A leucine flanked by a lysine and a glutamate, a hydrophobic knob on a charged helix, was the most distinctive residue of the site. It belonged to a CARD domain-containing protein from Hyloidea, possibly represented here by a single domain, and the binder was a nanobody. Every structure and every change in binding came from computation, and nothing was measured.

Target sequence: MADKLEDIRPELVKCCSEALILELLDDLRRQKILSKLEVESITQASTLRAEKCRQLINTVIGKGNYSCNVLLQKIREKDPALSENLGLTV

Starting nanobody: QVQLQESGGGLVQAGGSLRLSCAASGRTFSISRSGWFRKAPGKEREFVAAIRWSDGSTYYADSVKGRFAFSRDNAKNTVYLQMNSLKPEDTAVYYCVALVRNADPSGDVDDEEYWGQGTQVTVSS

Backbone model:
Amino acid sequence: MADKLEDIRPELVKCCSEALILELLDDLRRQKILSKLEVESITQASTLRAEKCRQLINTVIGKGNYSCNVLLQKIREKDPALSENLGLTV
Amino acid sequence: QVQLQESGGGLVQAGGSLRLSCAASGRTFSISRSGWFRKAPGKEREFVAAIRWSDGSTYYADSVKGRFAFSRDNAKNTVYLQMNSLKPEDTAVYYCVALVRNADPSGDVDDEEYWGQGTQVTVSS
Repeated sequence: MADKLEDIRPELVKCCSEALILELLDDLRRQKILSKLEVESITQASTLRAEKCRQLINTVIGKGNYSCNVLLQKIREKDPALSENLGLTV
Repeated sequence: QVQLQESGGGLVQAGGSLRLSCAASGRTFSISRSGWFRKAPGKEREFVAAIRWSDGSTYYADSVKGRFAFSRDNAKNTVYLQMNSLKPEDTAVYYCVALVRNADPSGDVDDEEYWGQGTQVTVSS
């Protein structure tokens, strides 16, 4: 699952909206995949949407395959159109 | 399992400098990230800076970028926040934070967050 997330990273960074990033951060924090320090590091360190997305993906990859699978599943749930474009629906 | 003790706060005139320290004790070899947050009266707690222990990469909030420098001393289990060109809006209680990495049965890591007690920084105009 980390390999899949790495494969789609360029397109995800390009296309993931700020609203989606914030929703994903909230969900991953709620599931305790991300700590408060990590969520704040992602949201507050840059005003650039692409950088927030990049940091989100990189942080989750560093946690392992289960965490990557949770992120991919959350993307499928929250943005079906983006998921189809990324090849995540199947 | 990890205790954090901040020091180095105080009163300084605008344009001045302070260096905050955060000494860690306990199971410090498992720390994966350290950070600083601050809380000013009437404001929510905000992120200031972070350092990733694996490669020393540093990250800063836009409001402090170029003025603050985050560093570590692995031999002393201590991280530092050098604060230069201080402004009255930097007045806050500054908190040190550390993430302690634990393995979990899934093969992932499970990071646990520890906070210091805070140190007051006051910047007079």

Numbering ran sequentially along each chain, without an antibody scheme. In the starting model, binder F37, F47, V97 and L99 gathered around target L37. In CDR3, binder D108, V109 and D111 engaged a second patch, from target K63 to S67. This design began as the current lead, and each round mutated whichever design held that place.

Round 1 made L99E in CDR3, and predicted affinity decreased sharply. The leucine had rested against target S35, L37 and E38, whereas the mutant could not be placed with confidence. With the surrounding binder residues unchanged, a carboxylate probably sat poorly so near target E38.

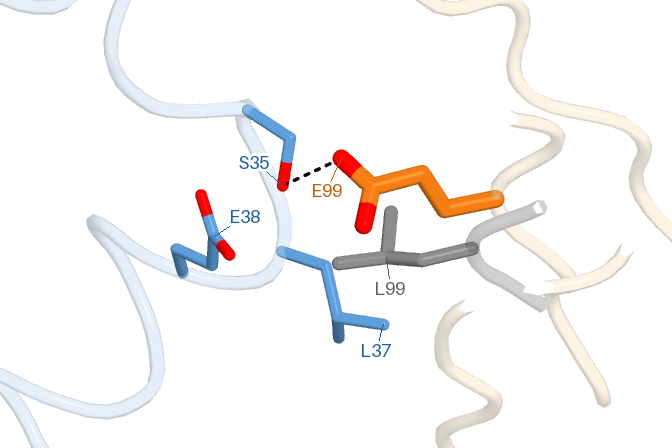
Binder L99E beside target S35, L37 and E38, with the old side chain gray, the new one orange and target residues blue. Here and below, any dashes link polar atoms that lie close in one sampled model; a bond that most other predictions lack is treated as absent in the text.

Round 2 tested E113S, also in CDR3, which was far inferior by the score. The glutamate had lain against target K36 and hydrogen-bonded to the backbone of K36 and L37. No reliable pose emerged for serine, which was plausibly too short to reach those groups.

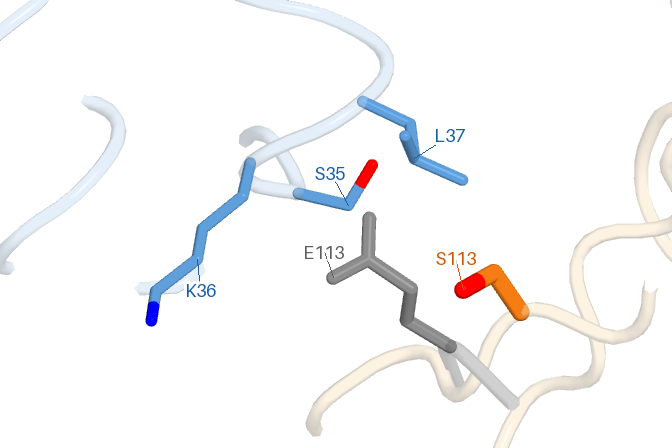
Binder E113S with target S35, K36 and L37.

With S34M+W53G+G56D+D108N in round 3, predicted affinity decreased. Binder D108 had contacted target K63, G64 and Y66 and hydrogen-bonded to S67 and the backbone from N65 to S67. Binder S34 had only grazed target L37, and the two CDR2 residues had no stable partner. Removing the aspartate's charge may have weakened its bonds, but the pose was uncertain and no mutation was isolated.

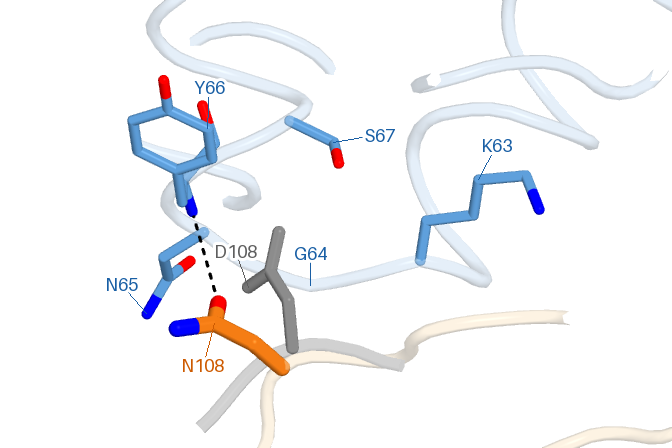
Binder D108N beside target K63 through S67.

Round 4 combined S34E+G35A+Y59R+D110Y and was markedly inferior by the score. Binder S34 and G35 had brushed target L37, binder Y59 had brushed target Q55, and binder D110 had no lasting contact. Such light contacts did not explain the loss, and the variant had no dependable pose.

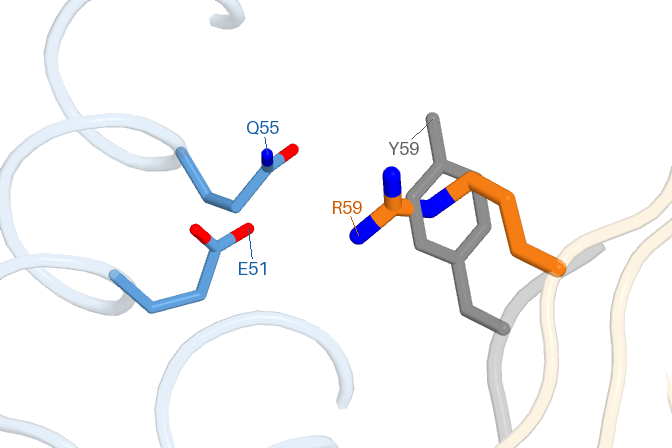
Binder Y59R near target E51 and Q55.

L99Q, in round 5, brought a large decrease in predicted affinity. The leucine's packing against target S35, L37 and E38 gave way to an uncertain placement. Since glutamine is neutral, charge repulsion alone could not account for this position's sensitivity, and this arrangement seemed to depend on leucine's shape or hydrophobicity.

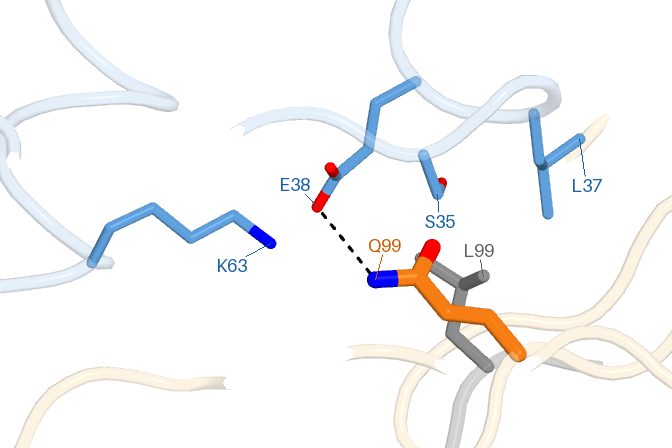
Binder L99Q among target S35, L37, E38 and K63.

Round 6 introduced R101A in CDR3, and the result was inferior by the score. The arginine had stood near target K63, so removing it might have been expected to relieve repulsion. The contacts left the loss unexplained, and the alanine variant could not be positioned reliably.

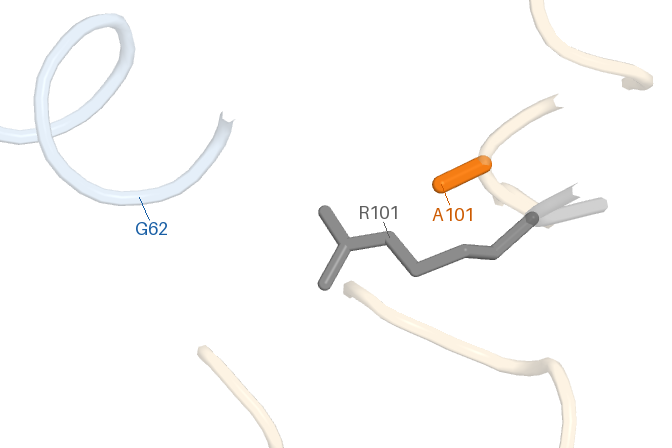
Binder R101A near target G62.

In round 7, R33H+L99I+D108E+V109M decreased predicted affinity. Binder R33 had lightly touched target L37, E38 and T59, while binder V109 had leaned on target K63 and shared a backbone hydrogen bond with it. With binder L99 and D108 also replaced, both patches changed at once. Even conservative swaps may have disturbed the fit, though no trustworthy pose showed how.

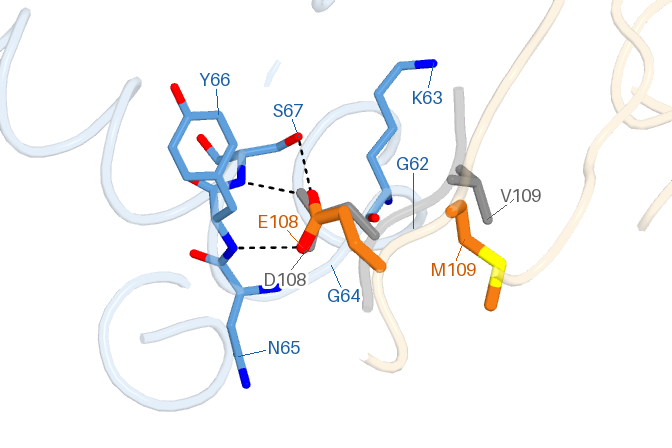
Binder D108E+V109M along target G62 through S67.

Round 8 made E113T, and predicted affinity decreased steeply. The glutamate's bonds to the backbone of target K36 and L37 had no clear replacement, as the pose was unresolved. Together with serine, threonine suggested that a short hydroxyl side chain could not stand in for a long carboxylate here.

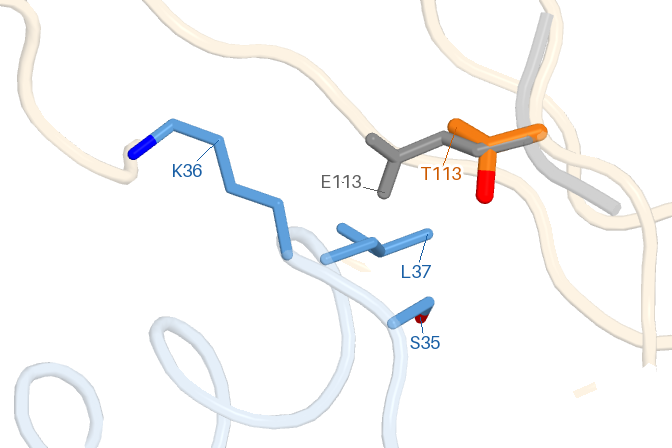
Binder E113T, overlaid on the earlier design's pose, with target S35, K36 and L37.

Round 9 placed S57R in CDR2, which was superior by the score. The serine had made no consistent contact, whereas arginine formed a salt bridge with target E51. Its length and positive charge probably let the binder reach an unused acidic residue on a target helix. This variant became the current lead.

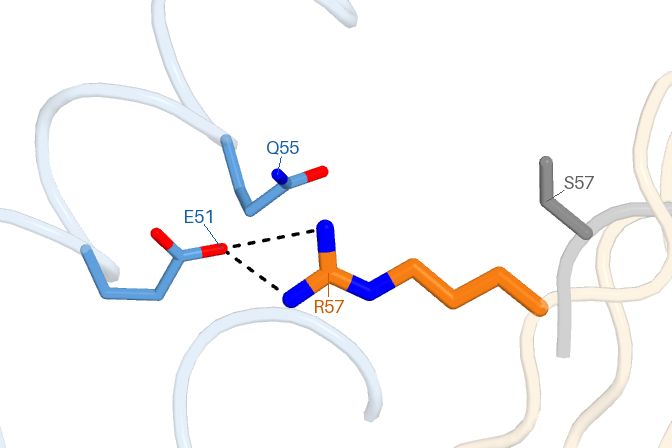
Binder S57R with target E51 and Q55.

Round 10 repeated L99E, now alongside binder R57, and was far inferior by the score. Leucine had still covered target S35, L37 and E38, and glutamate again left the placement in doubt. The added CDR2 salt bridge was apparently not enough to offset this mutation.

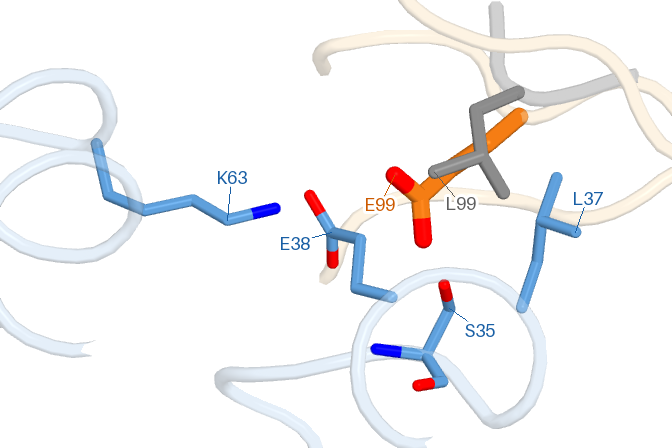
Binder L99E, overlaid on the earlier design's pose, with target S35, L37, E38 and K63.

R33M+S34M+R57I+D108N, in round 11, left predicted affinity essentially unchanged. Binder position 33 traded a hydrogen bond to target T59 for packing against L37, which binder M34 only skimmed. Binder I57 lost the salt bridge, and binder N108 kept contact only with target Y66. New hydrophobic packing may have balanced the polar losses. The S57R design remained the current lead.

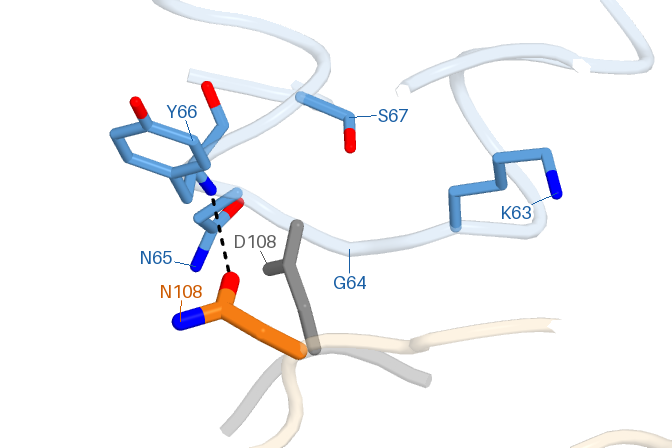
Binder D108N with target K63 through S67.

Round 12 lengthened a CDR3 acid with D111E, and predicted affinity decreased. Like the aspartate, the glutamate formed a salt bridge with target K63 while lying close to the like charge of target E38. However, binder D108 no longer rested on target K63, suggesting that the extra methylene had nudged the loop.

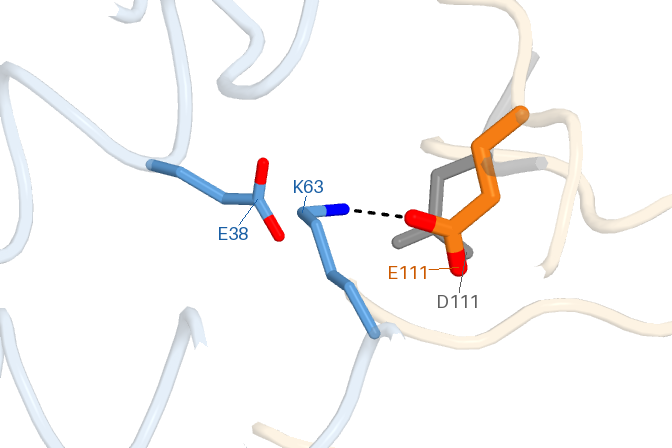
Binder D111E with target E38 and K63.

In round 13, L99M proved greatly inferior by the score. Methionine kept the leucine's contacts with target S35, L37 and E38, but binder D108 lost its packing against target K63 and its hydrogen bonds to S67. Hydrophobicity was therefore not sufficient, and the shape of residue 99 may have influenced how the rest of CDR3 sat.

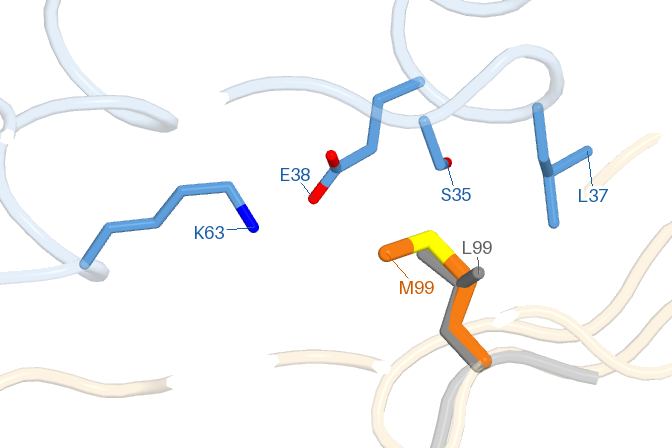
Binder L99M among target S35, L37, E38 and K63.

Round 14 tried A50L+Y59K+L99R+D108L, and predicted affinity decreased heavily. Binder A50 had made glancing contact with target L37 and S41, and binder Y59 had lain against target A45. The set also put a long cation in place of binder L99 and removed the hydrogen-bonding side chain of binder D108. Either could have been costly, but the causes were inseparable and the pose unreliable.

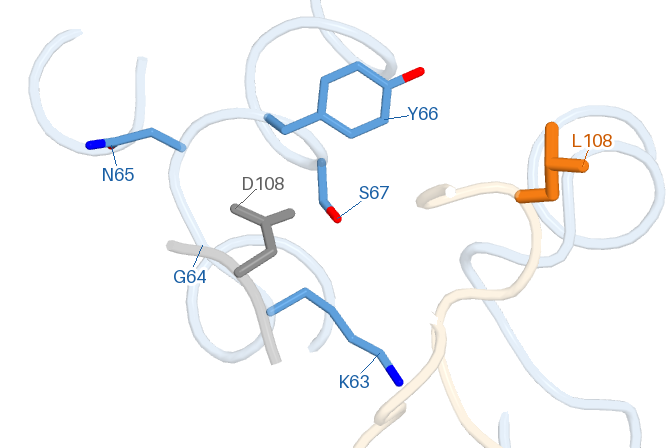
Binder D108L, overlaid on the earlier design's pose, with target K63 through S67.

The round 15 variant, Y59F+L99T+D111G+E113K, was much inferior by the score. It removed binder D111, the salt-bridge partner of target K63, and binder E113, which had bonded to the backbone of target L37, while also shrinking binder L99. No convincing pose was found, and several CDR3 losses plausibly added up.

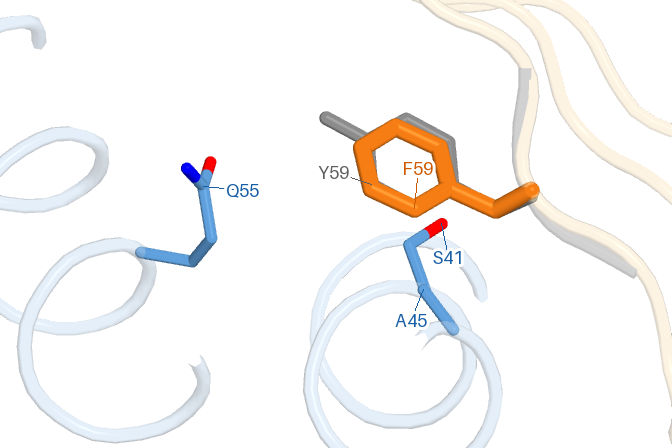
Binder Y59F, overlaid on the earlier design's pose, with target S41, A45 and Q55.

After R33S+S34Y+D108N+V109I in round 16, predicted affinity decreased substantially. Binder R33 had hydrogen-bonded to target T59, binder S34 had just reached target L37, and binder D108 and V109 had held the patch around target K63. D108N had been tolerated in round 11, so suspicion fell on its companions or the combination, although an unsettled pose left the matter open.

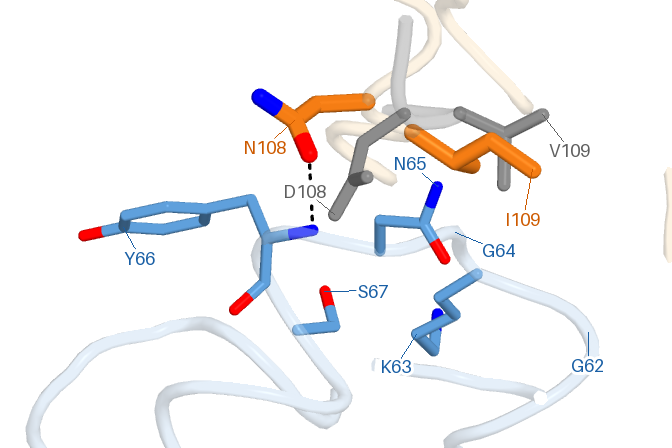
Binder D108N+V109I along target G62 through S67.

Round 17 brought S32N+R52Q+N102Y+D111E, and predicted affinity increased. Binder N32 came lightly against target E38 and K63, binder Q52 and Y102 had no stable partners, and binder E111 kept the salt bridge to target K63. Elsewhere, binder R33 gained packing and a hydrogen bond with target S41, and binder R101 bonded to the backbone of target G62, while binder D108 again slipped off target K63. Because D111E alone had been unfavorable, the gain probably arose indirectly from the other mutations or the combination. All four passed into the current lead.

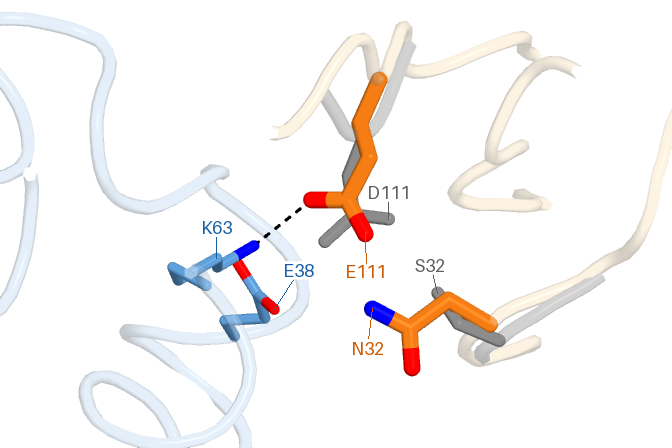
Binder D111E+S32N with target E38 and K63.

Round 18 applied R33I+R57Y+L99E+V109F, which was superior by the score and became the current lead. The pose shifted. Binder I33 retained packing against target L37 and E38 but gave up S41. Binder Y57 exchanged the salt bridge to target E51 for hydrogen bonds and packing with target Q55 and N58, amides well suited to a ring bearing a hydroxyl. Binder F109 left target K63 and only brushed K32.

Binder E99 now hydrogen-bonded to target S35 and the backbone of L37, and it lay against L37 rather than E38. Binder Q52 and Y59 gained hydrogen bonds to target E38 and T59, respectively. Binder F37 and F47 left target E40, and F47 took over target A45 from binder Y59. The shift probably gave the glutamate polar partners that it could not use in rounds 1 and 10, but no single mutation could be credited.

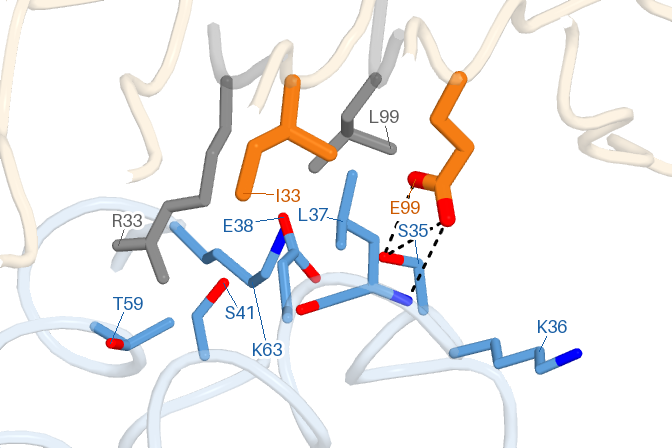
Binder R33I+L99E with target S35, K36, L37, E38, S41, T59 and K63.

The round 18 design was the best overall, carrying S32N+R33I+R52Q+S57Y+L99E+N102Y+V109F+D111E. It was far superior to the start by the score, and its interface was predicted with confidence.

Final nanobody: QVQLQESGGGLVQAGGSLRLSCAASGRTFSINISGWFRKAPGKEREFVAAIQWSDGYTYYADSVKGRFAFSRDNAKNTVYLQMNSLKPEDTAVYYCVAEVRYADPSGDFDEEEYWGQGTQVTVSS

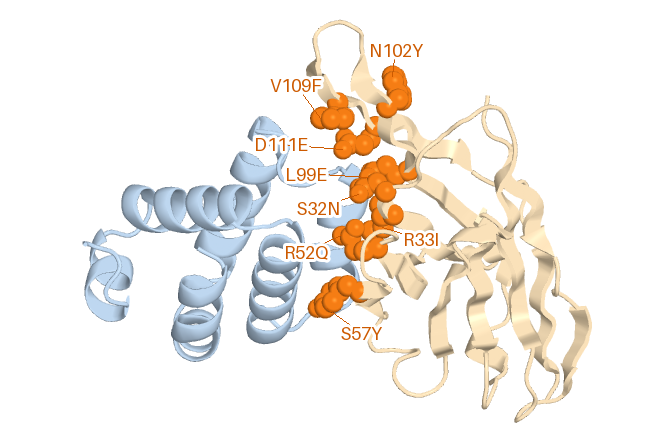
The whole final complex, with the target pale blue, the binder pale orange and side chains that differ from the start as orange spheres.

Overall, the predictions favored a hydrophobic enclosure for target L37, supplied by binder I33, F37 and V97, with aromatic binder F47 lying across target S41, Q44 and A45. Around that core they favored polar partners: the amides of binder N32 and Q52 for target E38, and the tyrosines at binder 57 and 59 for target Q55, N58 and T59. The framework also contributed in the final model, with binder D62 bonding to target A45 and S46 and binder K65 pairing with target E51.

The predicted preferences in CDR3 depended on the pose. The starting arrangement favored leucine at binder 99 and glutamate at 113, and it used binder D108 to hold the patch around target K63. The shifted one let that patch go and accepted binder E99 beside target S35, while leaving binder E113 near the like charge of target E40. The models argued against replacing binder L99 on its own, shortening binder E113 in the starting pose, or making R101A or D111E alone, and against assuming that a mutation's result in one setting would hold in another.